Student: The target is a type 1 fimbrial protein from Enterobacterales, with this sequence: MNIHAIRLAPLSAFCLSALASVMAWGDVPSNLTDATVTFHVQVVSSPCHFQDNTEIIVEMGETSTRTLQTQQYGDWHTFTLGFTECNTDTFQNVAIQFLGTEDTHLPGRLALDSSSGAKGVAIGIYYGNSLVTINNNSAWIPLQVGDNLLPFSARIEKTAEDTLRSGDYTATAHFKLSYL

The starting design is a 93-residue minibinder: MEELKTEREGYPIRVYRISDNQVGLEAEIDKPKDEVTNRDLTKTMNVGLEVVDEFLRENGLERNFDGLVDIKEIKLSENKARLDVLVPVKRRQ

Predicted starting complex, target first:
Amino acid sequence: MNIHAIRLAPLSAFCLSALASVMAWGDVPSNLTDATVTFHVQVVSSPCHFQDNTEIIVEMGETSTRTLQTQQYGDWHTFTLGFTECNTDTFQNVAIQFLGTEDTHLPGRLALDSSSGAKGVAIGIYYGNSLVTINNNSAWIPLQVGDNLLPFSARIEKTAEDTLRSGDYTATAHFKLSYL
Amino acid sequence: MEELKTEREGYPIRVYRISDNQVGLEAEIDKPKDEVTNRDLTKTMNVGLEVVDEFLRENGLERNFDGLVDIKEIKLSENKARLDVLVPVKRRQ
């Protein structure tokens, strides 16, 4: 019966260390956690080979509600569209359109999926400094013969809605390519 | 600091200063170039840009979004590719 008592001594020392760590967390703000944005491929016509035939998943990380209240947006998350073996004999430019539900309180941004716990935020999608407005073409981007890698960026942005609520979120868009 | 070499999430990464206006990023992908997917490119870019941001902070620089990022995919061997990126930067305010 005495072997059960031996197990308490290591637990005591470890518990003191754990309690000290917990006590350091007195005022932790609410966070938006474990977030992703999924892009489904929609290819209409292409002078290039587009190798990704499934989903592009952008992991958005964590953003605190304090960050959103003070600077109105989270960090940048880059995703790249790769076009290979492009031929520019007929078409020399590409535009990208992100198709999805536009947020009702922040124009041009992608709304969160309705299953999301987070509220008062939307996804802005950018090429350089330029917002790519949901359901509208980007500016025309020149293609080069061969490989073309187009870097886009996404960030979570606080909307004009008064209610900002922490929680997990997802957002879904399709993208459509146009050539000129 | 003239360069930063590291391995992040399994990707060998090199970030180096070209000028006060431009930084280079090299990230190796352990796949043949013809098998690299958009998911691979997105992951590699995200990981690489995290290292770039660390390098920029240590050097008093920040991203310059008025410039365009130049990205190239390079074949290193039959089983390896590399993402070569030129990143516009500016002095941190």
């Amino acid at each position: 019966m005495n072997i059960h008592a031996i197990r308490l001594a290591p637990l005591s020392a470890f518990c003191l260390s754990a309690l000290a760590s917990v006590m350091a967390w007195g005022d932790v703000p609410s966070n938006l956690t474990d977030a992703t944005v999924t892009f489904h491929v929609q290819v209409v016509s292409s002078p290039c080979h587009f190798q990704d035939n499934t989903e592009i998943i952008v992991e958005m990380g964590e953003t605190s509600t304090r960050t959103l209240q003070t600077q109105q947006y989270g960090d940048w998350h880059t995703f790249t569209l790769g076009f290979t073996e492009c031929n520019t004999d007929t078409f020399q430019n590409v535009a990208i359109q992100f198709l999805g539900t536009e947020d009702t309180h922040l124009p041009g941004r992608l709304a969160l999926d309705s299953s999301s716990g987070a509220k008062g935020v939307a996804i802005g999608i950018y090429y350089g400094n330029s917002l790519v407005t949901i359901n509208n073409n980007s500016a025309w981007i020149p293609l080069q013969v061969g490989d073309n890698l187009l870097p886009f960026s996404a960030r979570i942005e606080k909307t004009a809605e008064d209610t900002l609520r922490s929680g997990d979120y997802t957002a879904t868009a399709h993208f459509k390519l146009s050539y000129l | 600091m003239e360069e930063l070499k590291t391995e992040r999430e399994g990707y060998p990464i090199r970030v180096y200063r070209i000028s006060d206006n431009q930084v280079g990023l090299e990230a190796e992908i352990d796949k043949p170039k013809d098998e690299v997917t958009n998911r691979d490119l997105t992951k590699t870019m995200n990981v690489g840009l995290e290292v770039v941001d660390e390098f920029l902070r240590e050097n008093g620089l920040e991203r310059n979004f008025d410039g365009l990022v130049d990205i190239k995919e390079i074949k290193l061997s039959e089983n390896k590719a590399r993402l070569d990126v030129l990143v516009p930067v500016k002095r941190r305010q």

Where do the two meet?

Tutor: The structures here are models, so every effect on binding is a prediction rather than a measurement. The binder lies against several target strands and their neighboring loops. On its first helix, N38, L41, T42, M45 and L49 cover a patch that includes target I56, T78, F79, T80 and L81. Binder N38, R39 and T42 hydrogen-bond to the target backbone at G82, E55 and T80, respectively.

Further along the binder, F65 rests on target W76, V69 on target P151, and I71 on target L149 and P151. Binder F65 and D66 hydrogen-bond to target N129, and binder K33 forms a salt bridge with target D147.

Student: Call the best design so far the parent. Would the T42->S candidate bind the target less well than its parent, the starting design?

Tutor: No, it is predicted to bind about as well, and the parent stays. In the helix, T42 touches target I56 and F79 and bonds to the backbone of target T80. Serine drops a methyl group but keeps the hydroxyl, which may suffice, though its pose is too uncertain to tell.

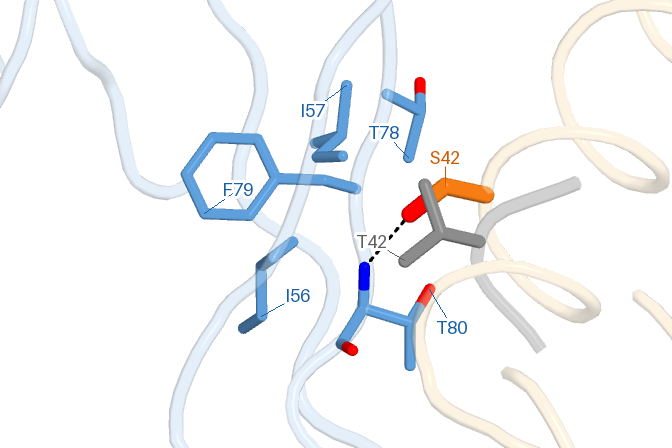
T42->S near target I56, F79 and T80, with the old side chain gray, the new one orange and target residues blue. In every panel, a dashed line is a polar contact in that particular model; the text goes by what most predictions agree on, which may be fewer bonds.

Student: After N38->E, does the binder bind more or less avidly?

Tutor: Less avidly, the prediction suggests, so N38 stays. It fits against target F50, I56 and L81 and bonds to the backbone of target G82. Glutamate is longer and charged, and its side chain cannot donate a hydrogen bond. Any of these could matter, but the candidate has no reliable pose to check.

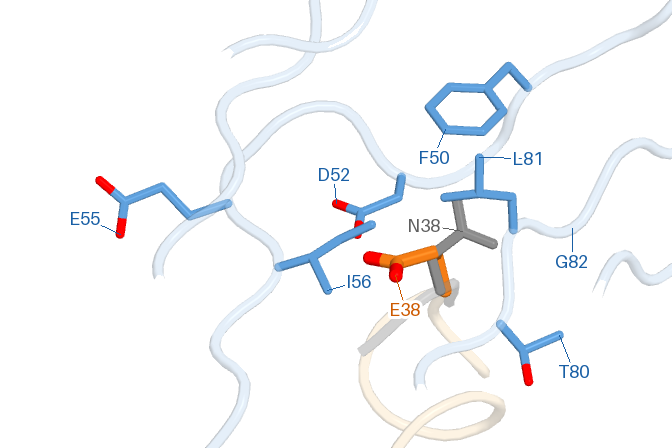
N38->E laid onto the parent's pose, with target F50, I56, L81 and G82.

Student: Should I expect V69->P to boost binding?

Tutor: Yes, a large boost is predicted, and this candidate becomes the parent. Both loop residues lie against target P151, and binder M45 loses its contact with target T78, so the contacts don't explain the gain. Proline restricts the backbone and may hold the loop in a shape suited to binding.

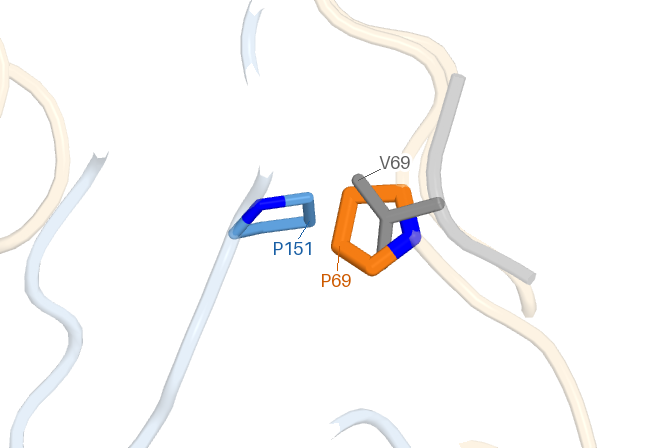
V69->P beside target P151.

Student: Does F65->Y bring about stronger binding than the parent's?

Tutor: No, computed binding roughly matches, so F65 stays. Either ring reaches from the loop to target W76. With tyrosine, the backbone hydrogen bond to target N129 disappears, as does binder N38's contact with target D52, at no evident cost.

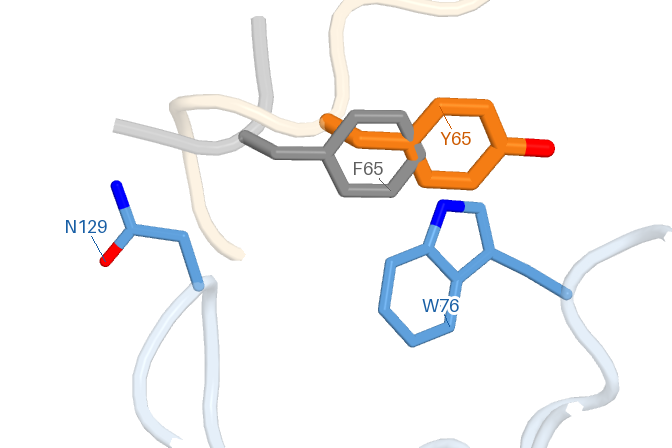
F65->Y with target W76 and N129.

Student: Does L49->H leave binding intact?

Tutor: No, it is predicted to impair binding, and L49 stays. Histidine still touches target T78, but contacts change along the helix. Binder T42 loses target F79 and its bond to target T80, while binder N38 trades target I56 for F50. The more polar ring may seat the helix less well than leucine does.

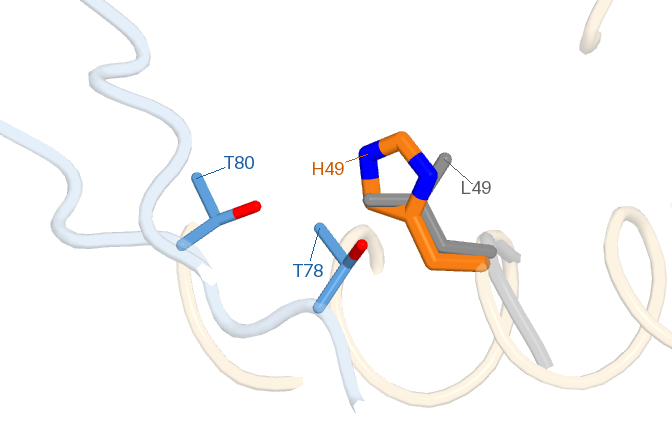
L49->H near target T78 and T80, with the parent laid onto the candidate's pose.

Student: Does combining L49->H with L68->I cost us anything?

Tutor: Yes, a great deal of predicted binding is lost, and neither edit is kept. In the parent, L49 covers target T78, and loop residue L68 meets target Y127 and G128. The candidate cannot be placed with confidence. It fares worse than L49->H alone, which suggests that isoleucine adds harm, at least in this pairing.

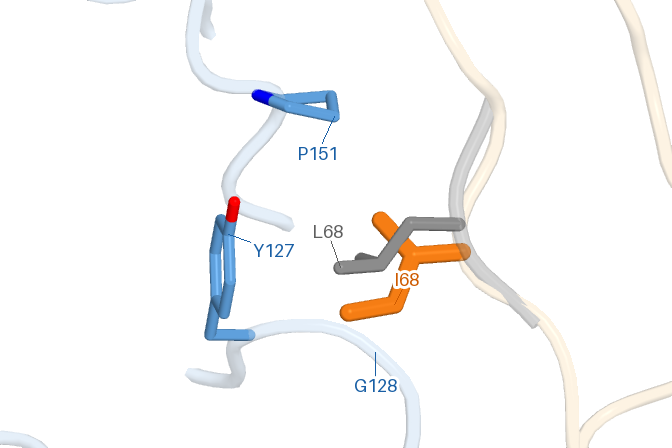
L68->I laid onto the parent's pose, with target Y127, G128 and P151.

Student: Would a candidate with N46->I and I71->F bind less well than the parent?

Tutor: Yes, far less well by prediction, so the parent stands. Helix residue N46 touches target T78 and bonds to its backbone, which isoleucine's side chain cannot do. On binder strand 5, phenylalanine may be too bulky where I71 meets target L149 and P151. With two edits and no dependable pose, neither can be singled out.

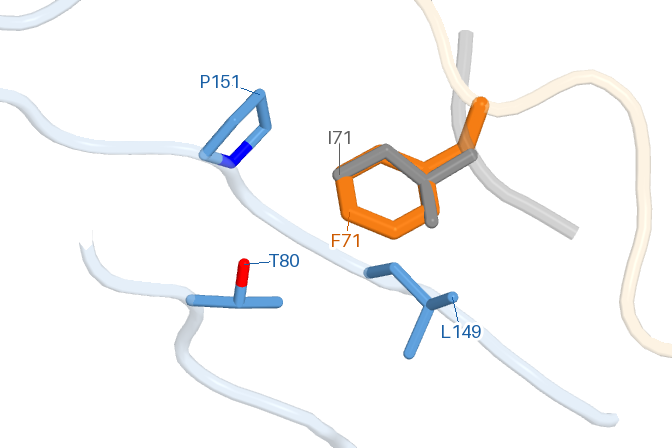
I71->F with target T80, L149 and P151.

Student: After I71->L alone, is binding more or less avid?

Tutor: Less avid in the model, so I71 stays. Leucine touches target T78 in place of L149 and P151, and binder D66 loses its hydrogen bond to target N129. The two side chains are equal in size, so their different branching may alter how this particular parent sits.

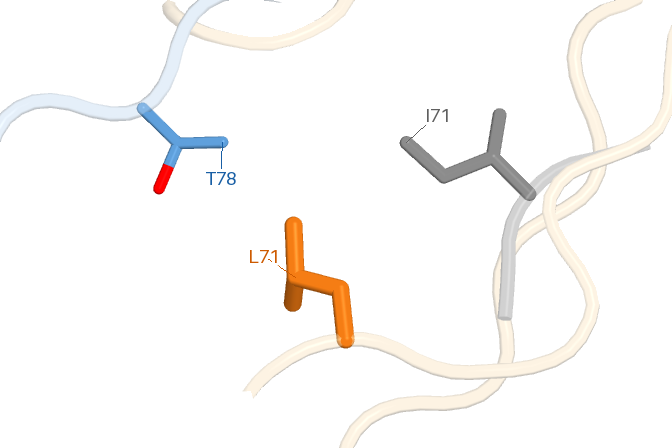
I71->L near target T78, with the parent laid onto the candidate's pose.

Student: Should I expect a boost from F65->L?

Tutor: No, expect a steep decline, and the edit is dropped. Leucine keeps the contact with target W76 and the backbone bond with target N129, and also leans on the latter, but the binder shifts. Its L41 gains target L149, while its N38 loses target I56 and L81 and its R39 loses the bond to target E55. Leucine's shorter reach may force a fit that disturbs the helix.

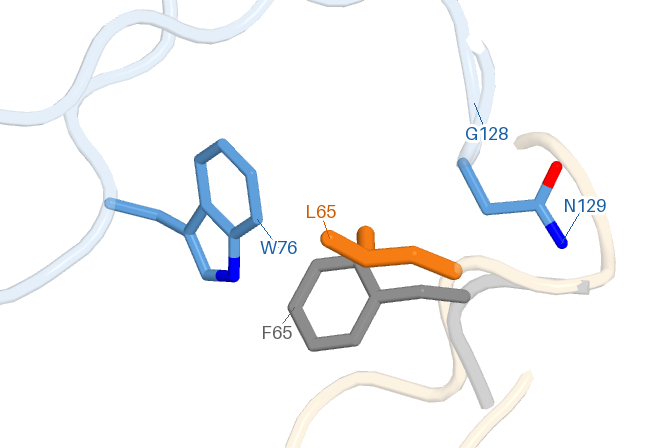
F65->L with target W76, G128 and N129.

Student: Does E73->M bring about stronger binding?

Tutor: Yes, stronger binding is predicted, making this the new parent. On strand 5, both residues only graze target D147 and L149, and binder N38 loses target L81, so no added contact explains it. Removing a negative charge near target D147 plausibly eases repulsion.

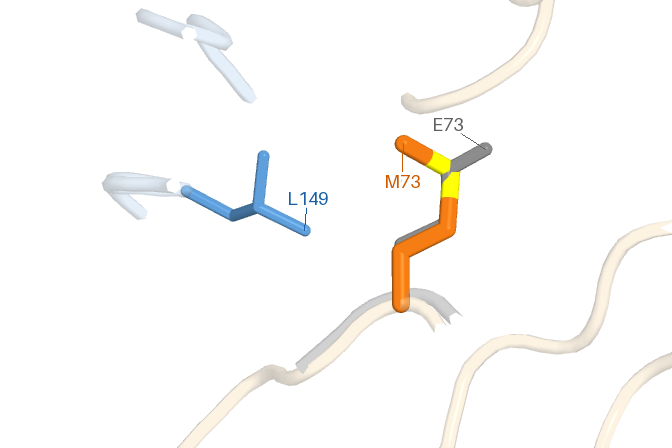
E73->M beside target L149.

Student: Does L68->V leave binding intact?

Tutor: Yes, and it improves computed binding, so it is carried forward. Leucine lies against target Y127 and G128, whereas valine meets target Y127 and P151. Binder F65's backbone bond with target N129, which comes and goes between models, is regained. The smaller side chain may let the loop settle closer. Branching near the backbone is a less likely reason, since isoleucine shares that feature.

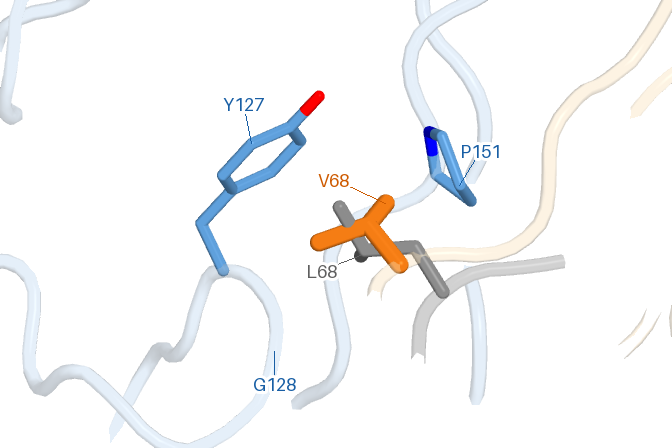
L68->V with target Y127, G128 and P151.

Student: On this parent, does I71->L cost us anything?

Tutor: No, predicted binding holds, though without a gain I71 stays. This time leucine keeps target L149 and P151. Binder V36 adds a backbone hydrogen bond to target Q51, and binder M45 regains target T78. The parent now carries M73 and V68, so an edit's effect seems to depend on its neighbors.

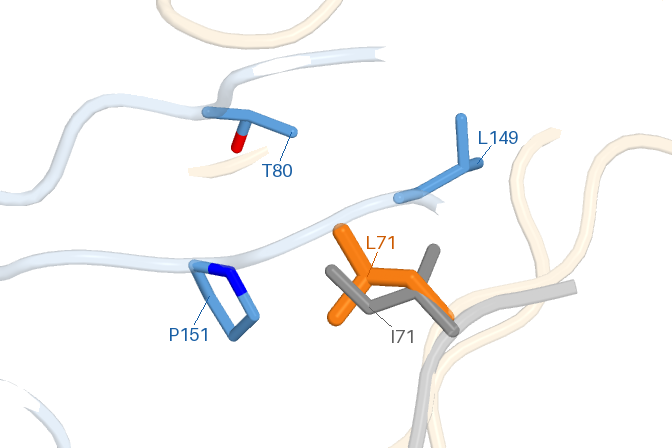
I71->L with target T80, L149 and P151.

Student: Would a candidate with N46->T and F65->M bind less well?

Tutor: No, it is expected to bind better, and both edits enter the parent. T46 only brushes target T78, giving up asparagine's hydrogen bond. M65 keeps the contact with target W76 and the backbone bond with target N129. Flexible methionine may offer reach that leucine lacks, but the contacts don't explain the gain, and neither edit can take the credit alone.

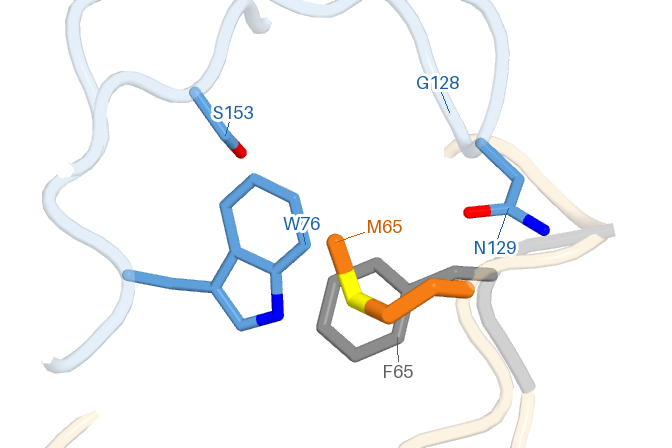
F65->M with target W76, G128, N129 and S153.

Student: After M73->I, does the binder hold on more or less avidly?

Tutor: Apparently neither. Modelled binding looks unchanged, and M73 stays. Isoleucine sits against target D147 and L149, which methionine hardly reaches. That fits the idea that losing glutamate's charge matters more here than close packing.

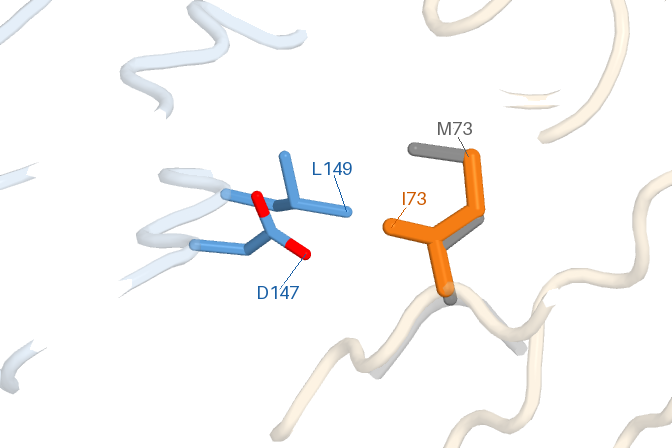
M73->I with target D147 and L149.

Student: Should I expect K72->F to boost binding?

Tutor: No, expect a decline, so K72 stays. Both residues, on strand 5, scarcely reach target L149, and the contacts offer no explanation. Lysine may simply suit a position that could face solvent.

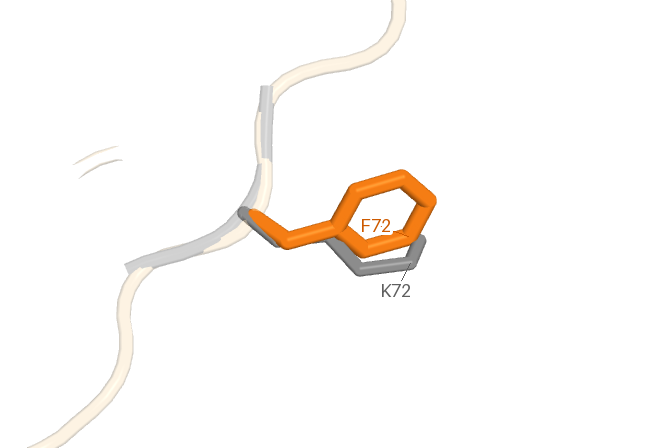
K72->F, with no target residue close enough to be drawn.

Student: Which design comes out best overall?

Tutor: The one carrying N46->T, F65->M, L68->V, V69->P and E73->M. It is predicted to bind far better than the start, and its interface is modelled with confidence. Its sequence is: MEELKTEREGYPIRVYRISDNQVGLEAEIDKPKDEVTNRDLTKTMTVGLEVVDEFLRENGLERNMDGVPDIKMIKLSENKARLDVLVPVKRRQ

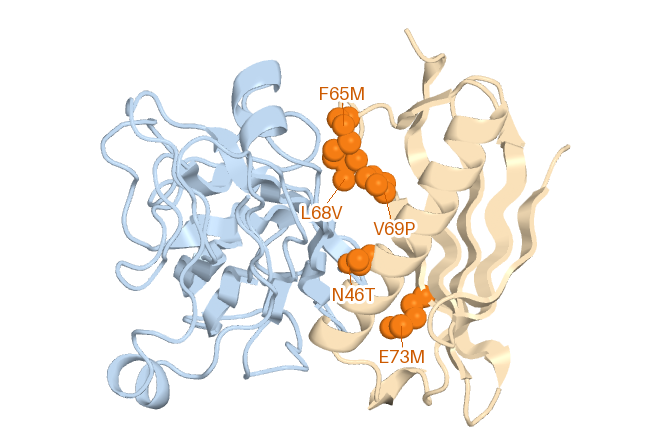
The final complex, with the target pale blue, the binder pale orange and side chains that differ from the start as orange spheres.

Student: So what does this target want from a binder?

Tutor: The predictions favor a helix that combines hydrogen bonding with nonpolar packing. Small polar side chains, N38 and T42, bond to the target backbone at G82 and T80, and serine is tolerated at 42. Binder L41 covers target T80 and L149, and binder L49 covers target T78.

In the binder's loop, they favor methionine or an aromatic ring at 65 against target W76, a compact valine at 68 against target Y127 and P151, and especially proline at 69, also against target P151. On strand 5, isoleucine at 71 is the more dependable fit to target L149 and P151, and 73 does better uncharged and nonpolar. Binder K33 and D66 supply polar links to target D147 and N129.

The predictions argue against glutamate at binder positions 38 and 73, histidine at 49, leucine at 65 and phenylalanine at 72. Isoleucine at 46 or 68 and phenylalanine at 71 also call for caution, though the evidence against them comes only from paired edits.